# Antibody replacements at the surface of the pyrophosphatase MutT

The target is the 8-oxo-dGTP pyrophosphatase MutT from the Rhizobium/Agrobacterium group.

Target sequence: MEVLLITSRETGRWIIPKGWPIAKLAPHQVAEREAWEEAGVKGKAKKRPFGFYTYIKTRANGERVPSVVQVHLLKAREIDEKFPEEKQRSSRWLPPLEAAVLVREPELKSLLGKVEKTVMKPPKA

Starting antibody Fv, numbered sequentially along each chain: VH: QVQLVQSGAEVKKPGASVKVSCKAFGYDFLDLAIHWVRQAPGQGLEWVGWIKPLNGKTNYAQKFQGRVTMTRDTSISTAYMELSRLRSDDTAVYYCARFLDDDIGFGIWGQGTMVTVSS VL: DIQMTQSPSSVSASVGDRVTIACRASESIYKLLNWYQQRPGKAPQLLIYAASNLLSGVPSRFSGSGSGTDFTLTINSLQPEDFATYYCQQDRDLPRTFGGGTKLEIK

A model of the two together, with the target as the first chain:
Amino acid sequence: MEVLLITSRETGRWIIPKGWPIAKLAPHQVAEREAWEEAGVKGKAKKRPFGFYTYIKTRANGERVPSVVQVHLLKAREIDEKFPEEKQRSSRWLPPLEAAVLVREPELKSLLGKVEKTVMKPPKA
Amino acid sequence: QVQLVQSGAEVKKPGASVKVSCKAFGYDFLDLAIHWVRQAPGQGLEWVGWIKPLNGKTNYAQKFQGRVTMTRDTSISTAYMELSRLRSDDTAVYYCARFLDDDIGFGIWGQGTMVTVSS
Amino acid sequence: DIQMTQSPSSVSASVGDRVTIACRASESIYKLLNWYQQRPGKAPQLLIYAASNLLSGVPSRFSGSGSGTDFTLTINSLQPEDFATYYCQQDRDLPRTFGGGTKLEIK
């Protein structure tokens, strides 16, 4: 079982696809749209949040504020070669615990550690 | 307050080099790329390239490949752009800029550095 | 490289007028387009990102629309402070490229 990480455009740090709320879209629909726009992944996101993580954002005025990211699990069904941000980001499929090593945010590391326990049954080929 | 502060104006002769600095304040310098954009007098904006302070990786517009070098010194939160073999058409204001966020465009700009190349 | 074409290159208008500025990309940039305002002697200022999202603090008389290759910036009810040069910029590929600019002048 693997999860997808992408690089941020401006630093190259490893992150999961994320975006801001979009009018008239539920949060899991935003997650679906961002997965395609940033990584070329099409699939279904679960409506219930999987969890949350925070990162510190420095505003232009120097104020440091926590930004909260609501996380949804998305089952990948299709991966497009051509998508909006394909030329700006690298991507990597990794086992969840290896992905947890690469991301910066402690809460996101913890969420990645929970993925197998929450959603995974061993596949039977 | 997040700000980018650039070095002062430069006057150069054709064939010389110029190195412009851009010091970052008020945020973690490693978090966002520093881009360089120039504007010749009375003309539009032209992207020169970027540097990622985290790892020093760069990308240059093809027009400047071979003449531009971008570096940074993370200990003093400063990015540099050096342009060599200057020509009169390199006369421009050179800006450093960064995105407000990974998904939001150039919201923070330096004050600009005028580089004049005259024979 | 993605070429960005702005039109018109200049517009003469009066306070209170509605102005529309066009920007065309040489290939699809989806919604990855930003708009900037630049006053003489100043650095550009971001107005709109992702084609239609106004930056915080930008007056609501500004709006952006479009996707793919064709985009517009609209200013409703021009104010004296809106007389400036406007640039579009694509955010899909490197190199980042800008339109040629549209100078908005008082009539």
């Amino acid at each position: 079982m693997e999860v997808l990480l992408i690089t941020s455009r401006e630093t190259g740090r490893w992150i999961i696809p994320k975006g801001w709320p979009i009018a008239k879209l539920a949060p899991h629909q935003v997650a679906e749209r961002e997965a395609w726009e940033e990584a070329g992944v099409k699939g279904k996101a679960k409506k219930r949040p999987f969890g949350f993580y925070t990162y510190i954002k420095t505003r232009a005025n120097g104020e440091r504020v926590p930004s909260v990211v609501q996380v949804h699990l998305l089952k990948a069904r299709e991966i497009d070669e051509k998508f909006p941000e394909e030329k700006q980001r690298s991507s990597r499929w990794l086992p969840p615990l290896e992905a947890a090593v690469l991301v910066r945010e402690p809460e996101l590391k913890s969420l990645l550690g929970k993925v197998e326990k929450t959603v995974m049954k061993p596949p039977k080929a | 307050q997040v700000q980018l502060v650039q070095s002062g104006a430069e006057v150069k002769k054709p064939g010389a080099s110029v190195k412009v600095s851009c010091k970052a304040f008020g945020y973690d310098f490693l978090d966002l790329a520093i881009h360089w954009v120039r504007q010749a007098p009375g003309q539009g904006l032209e992207w020169v390239g970027w540097i990622k302070p985290l790892n020093g990786k760069t990308n240059y517009a093809q027009k400047f490949q071979g003449r531009v070098t971008m570096t940074r010194d993370t200990s003093i939160s400063t990015a540099y752009m050096e342009l060599s073999r200057l020509r009169s058409d390199d006369t421009a204001v050179y800006y450093c800029a960064r995105f407000l966020d990974d998904d939001i465009g150039f919201g923070i700009w330096g004050q600009g550095t005028m580089v004049t190349v005259s024979s | 490289d993605i070429q960005m074409t702005q039109s018109p290159s200049s517009v003469s208008a009066s306070v209170g007028d509605r102005v529309t500025i066009a920007c065309r990309a040489s290939e699809s940039i989806y919604k990855l387009l930003n708009w900037y305002q630049q006053r003489p002697g100043k650095a550009p200022q971001l107005l709109i990102y992702a084609a239609s999202n106004l930056l915080s603090g930008v007056p609501s008389r500004f709006s952006g629309s479009g996707s793919g290759t064709d985009f517009t910036l609209t200013i409703n009810s021009l104010q004296p402070e809106d007389f400036a040069t406007y640039y579009c910029q694509q955010d899909r590929d490197l190199p980042r490229t800008f339109g040629g600019g549209t100078k908005l002048e008082i009539k």

None of these antibodies was made or assayed, so every structure and binding effect is a prediction.

1. VH Tyr27Leu, in CDR-H1, is predicted to impair binding. In the starting design, the tyrosine rests against target Thr58. Leucine is hydrophobic too, but it lacks the broad, flat ring and may fill this space less well. The variant cannot be placed on the target with confidence, so that explanation is tentative. The tyrosine stays.

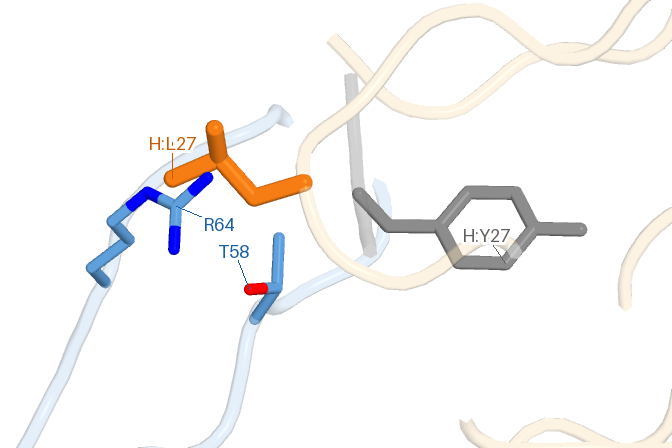
VH Tyr27Leu is overlaid on the earlier pose near target Thr58 and Arg64, with the old side chain in gray, the new one in orange and target residues in blue. In every panel, a dashed line is a polar contact in that particular model; some don't hold up in repeat predictions, and the text doesn't count them.

2. Combining VH Leu54Val/Phe99Glu, in CDR-H2 and CDR-H3, is predicted to impair binding severely. VH Leu54 only grazes target Thr11 and Arg13, whereas VH Phe99 lies against target Glu10. No reliable model of the new complex emerges. Putting an acid beside Glu10 could turn a packing contact into repulsion, although this round cannot separate the two replacements. Both are dropped.

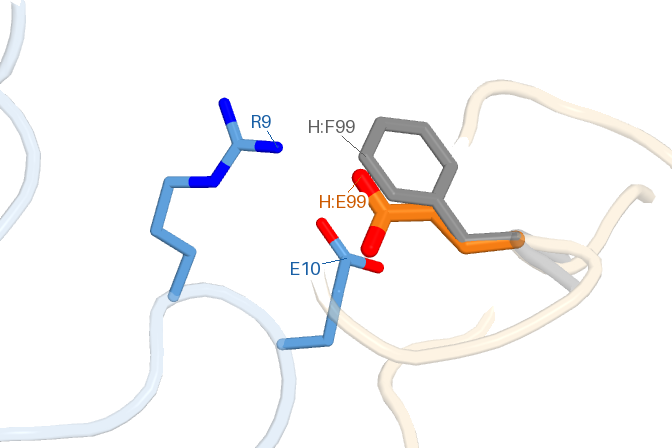
VH Phe99Glu is superimposed on the earlier pose beside target Arg9 and Glu10.

3. With VH Asp101Glu in CDR-H3 and VL Arg92Tyr in CDR-L3, predicted binding is essentially unchanged. VH Asp101 forms a salt bridge with target Lys57, while the glutamate here only brushes that lysine and target Tyr55. At VL position 92, tyrosine removes a positive charge near target Lys87, packs against that residue and target Pro84, and keeps the backbone hydrogen bond to target Gln88. A loss and a gain may cancel, or both effects may be small. The starting design remains the best design so far.

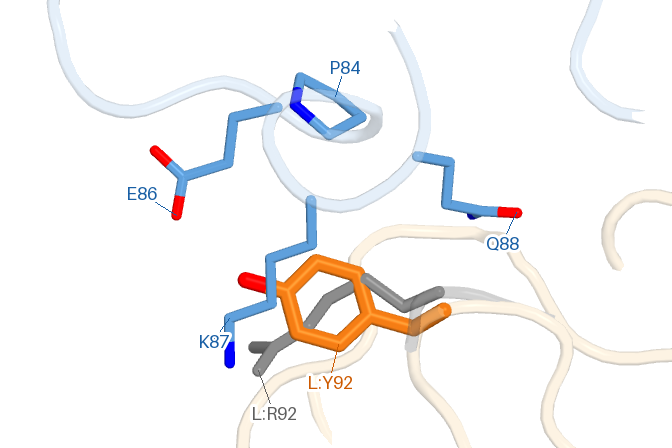
VL Arg92Tyr is shown with target Pro84, Glu86, Lys87 and Gln88.

4. The pair VL Leu32Val/Arg96Ser, in CDR-L1 and CDR-L3, is predicted to impair binding greatly. VL Leu32 contacts target Pro84, and VL Arg96 hydrogen-bonds to target Gln88 despite lying near the like charge of target Arg9. The shorter side chains may fail to reach these partners, but the variant's position on the target is uncertain and neither replacement can be blamed individually. Neither is kept.

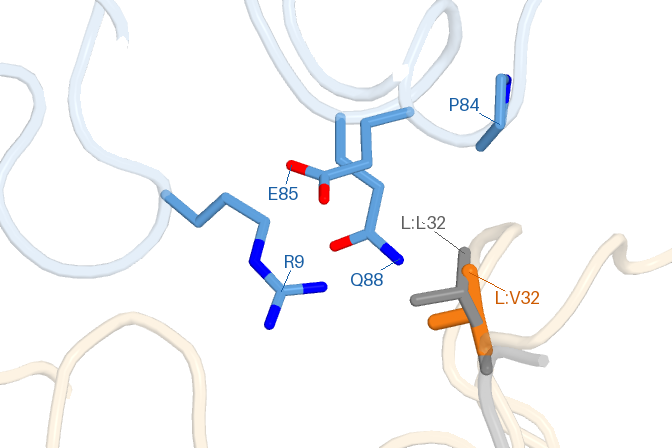
VL Leu32Val appears among target Arg9, Pro84, Glu85 and Gln88.

5. On its own, VH Asp101Glu makes no appreciable difference to predicted binding. This time the glutamate preserves the salt bridge to target Lys57, suggesting that the site accommodates either length of acid. Read alongside round 3, the result also implies that VL Arg92Tyr contributes little in that pairing. The aspartate is retained.

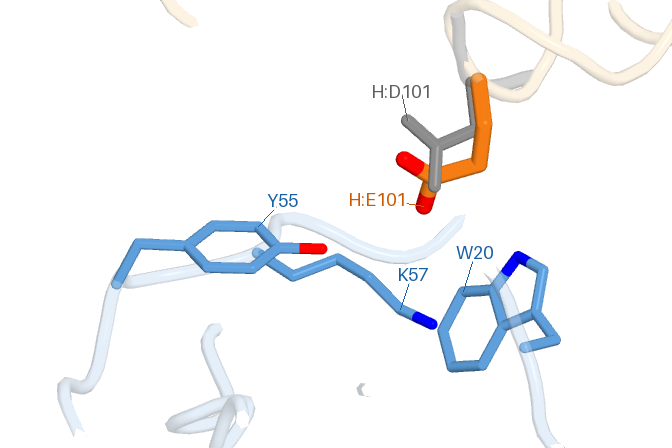
VH Asp101Glu is drawn with target Trp20, Tyr55 and Lys57.

6. Within CDR-H3, VH Phe99Gly/Asp103Glu is predicted to impair binding. Glycine removes the ring that lies against target Glu10 and may loosen the loop. VH Asp103 sits close to another acid, target Glu38, and glutamate would leave that charge mismatch unresolved. With two replacements and no trustworthy model of the complex, the cause remains open. The starting design stands.

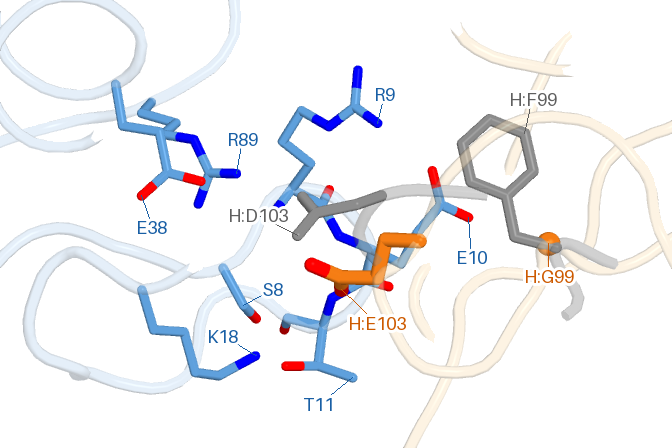
VH Phe99Gly/Asp103Glu is laid onto the earlier pose, with target residues including Arg9, Glu10, Glu38 and Arg89.

7. VH Asp103Lys together with VL Arg92Tyr is predicted to improve binding greatly. Where the aspartate faces the like charge of target Glu38, the lysine forms salt bridges with target Glu34, Glu37, Glu38 and Glu85, although it also approaches target Arg89. VL Tyr92 again lies against target Pro84 and Lys87. Nearby, VH Asp101 gains a hydrogen bond to target Trp20, while VH Asp102 loses one to the backbone of target Glu10 and now lies near target Glu38. Since the tyrosine seems to do little in round 3, the likeliest source of the gain is the positive charge entering an acidic pocket, though the lysine is not tried alone. Both replacements are carried forward in the best design so far.

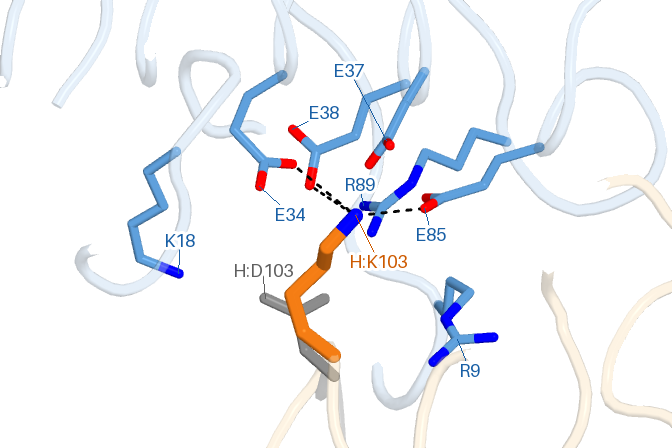
VH Asp103Lys is shown amid target residues including Glu34, Glu37, Glu38, Glu85 and Arg89.

8. Made on this new background, VL Tyr30Arg in CDR-L1 is predicted to impair binding sharply. The tyrosine nestles against target Trp36, Phe83 and Pro84, a nonpolar patch of rings. A flexible, charged arginine is probably a poor match for that surface, although its own contacts cannot be modelled reliably. The replacement is discarded.

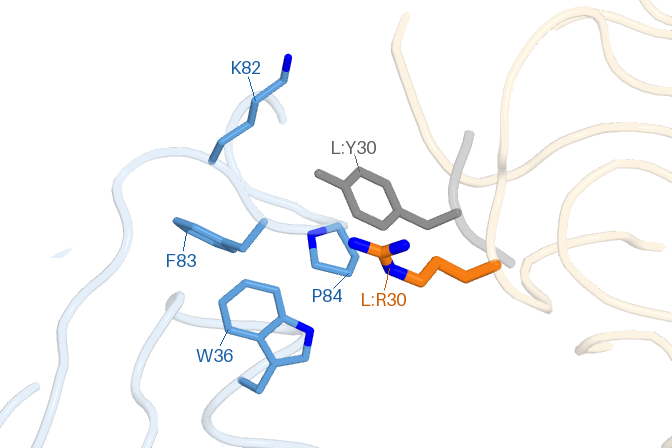
VL Tyr30Arg is seen beside target Trp36, Lys82, Phe83 and Pro84.

9. Predicted binding holds steady with VH Asp31Glu in CDR-H1. The aspartate pairs with target Arg13 and Arg104, and the glutamate with Arg13 alone. Having an acid near this basic patch may matter more than its exact partners. The best design so far keeps the aspartate.

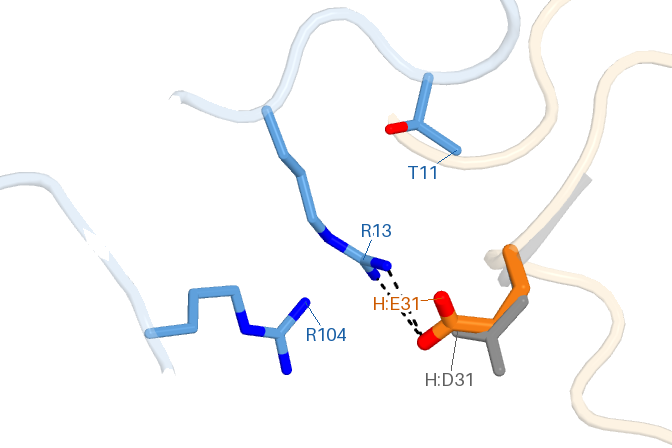
VH Asp31Glu appears with target Thr11, Arg13 and Arg104.

10. The CDR-H3 replacement VH Asp102Ser is predicted to impair binding. The aspartate fits against target Ser8 and Arg9, hydrogen-bonds to the Arg9 backbone and forms a salt bridge with target Arg89. Serine retains only the hydrogen bond from its own backbone to Arg9. The lost contacts apparently outweigh any relief from removing a negative charge near target Glu38, and the aspartate stays.

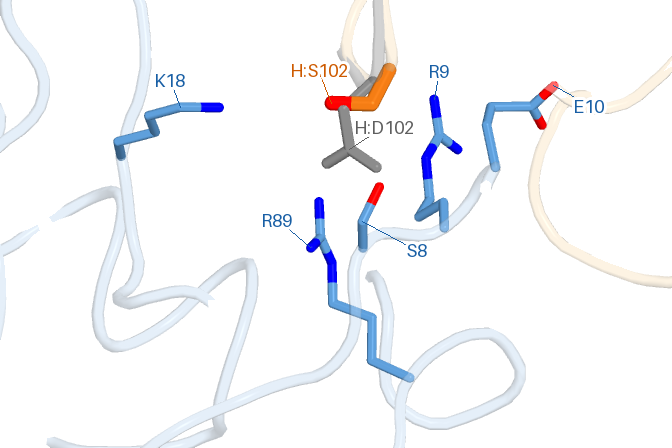
VH Asp102Ser is drawn among target Ser8, Arg9, Glu10, Lys18 and Arg89.

11. VL Arg96Lys, in CDR-L3, leaves predicted binding about where it is. Like arginine, lysine hydrogen-bonds to target Gln88 and sits near the positive charge of target Arg9. Either long hydrogen-bond donor seems to serve, and the replacement is not adopted.

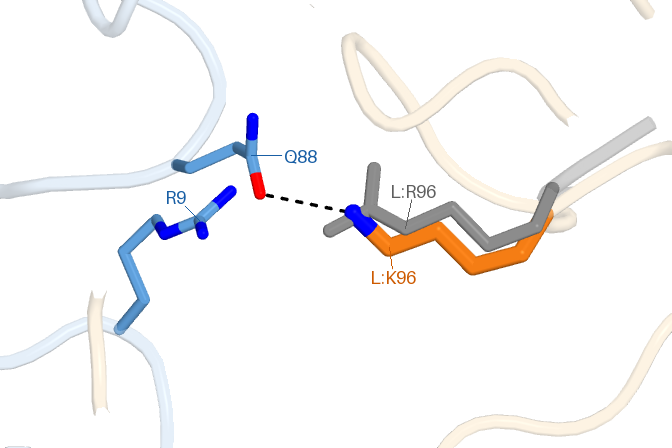
VL Arg96Lys is shown next to target Arg9 and Gln88.

12. In the same loop, VL Asp91Thr is predicted to impair binding. The backbone hydrogen bond to target Gln88 survives, but neutral threonine gives up the salt bridge to target Arg9. New salt bridges appear elsewhere, from VH Asp102 to target Arg9 and from VL Glu27 to target Lys87, yet they do not seem to compensate. VL Asp91 is kept.

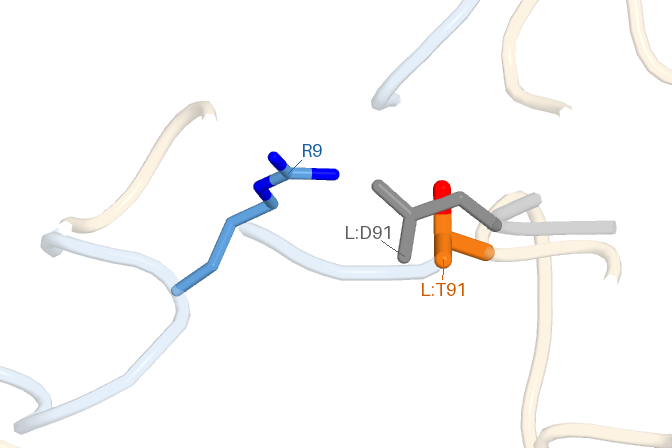
VL Asp91Thr is pictured with target Arg9.

13. VH Asp102Ala is predicted to impair binding relative to the best design so far. Alanine keeps the hydrogen bond from its backbone to target Arg9, but loses the aspartate's other contacts, including the salt bridge to target Arg89. The parallel with serine in round 10 suggests that the carboxylate matters and that a small neutral residue, polar or not, cannot stand in for it. The aspartate remains.

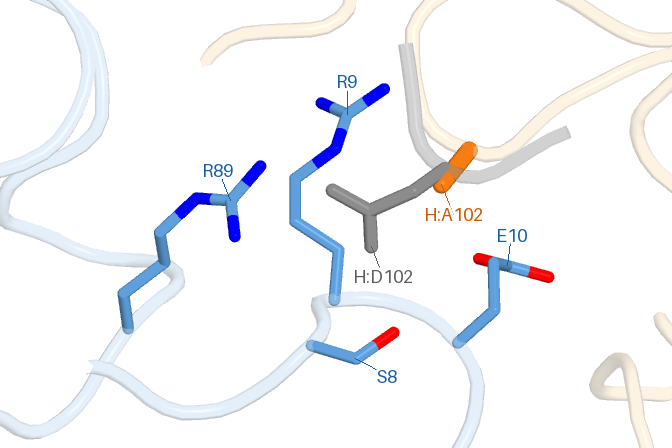
VH Asp102Ala appears beside target Ser8, Arg9, Glu10 and Arg89.

14. In CDR-H2, VH Lys52Arg is predicted to improve binding. In the best design so far, the lysine lies along target Glu10 and Thr11. Arginine keeps this packing and adds a hydrogen bond to the backbone of target Arg9, while VH Asp102 regains its bond to the backbone of target Glu10. As the charge is unchanged, the benefit plausibly comes from the reach and hydrogen-bonding geometry of the guanidinium group. The replacement is kept.

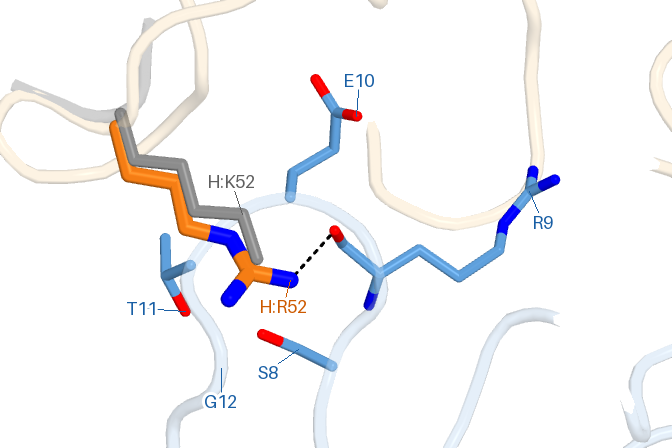
VH Lys52Arg is shown along target Ser8, Arg9, Glu10, Thr11 and Gly12.

The best design overall carries VH Lys52Arg/Asp103Lys and VL Arg92Tyr. It is predicted to bind far better than the starting antibody, with moderate confidence in the modelled interface.

Final sequence: VH: QVQLVQSGAEVKKPGASVKVSCKAFGYDFLDLAIHWVRQAPGQGLEWVGWIRPLNGKTNYAQKFQGRVTMTRDTSISTAYMELSRLRSDDTAVYYCARFLDDKIGFGIWGQGTMVTVSS VL: DIQMTQSPSSVSASVGDRVTIACRASESIYKLLNWYQQRPGKAPQLLIYAASNLLSGVPSRFSGSGSGTDFTLTINSLQPEDFATYYCQQDYDLPRTFGGGTKLEIK

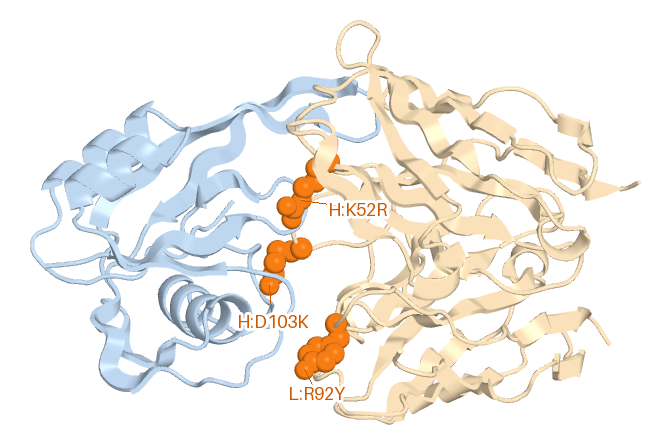
The whole final complex shows the target in pale blue and the antibody in pale orange, with side chains that differ from the start as orange spheres.

Against this target, the predictions favor matching charge pocket by pocket. A lysine at VH 103 suits the acidic cluster of target Glu34, Glu37, Glu38 and Glu85, while its immediate neighbour, VH 102, does best as an aspartate facing target Arg89. An aspartate is likewise favored at VL 91, opposite target Arg9, and an arginine at VH 52, where it reaches the backbone of the same target loop.

The predictions also favor aromatic rings at VL 30, against target Trp36, Phe83 and Pro84, and at VH 27, against target Thr58. The case for keeping VH Phe99 and VL Leu32 rests on paired replacements and is less certain, and VL Tyr92 fits without a demonstrated benefit of its own. Swaps that preserve charge at VH 31, VH 101 and VL 96 are tolerated but bring no predicted gain. The changes to avoid are stripping rings from packing sites, neutralizing the acids at VH 102 and VL 91, and pointing an acid into the target's glutamate cluster.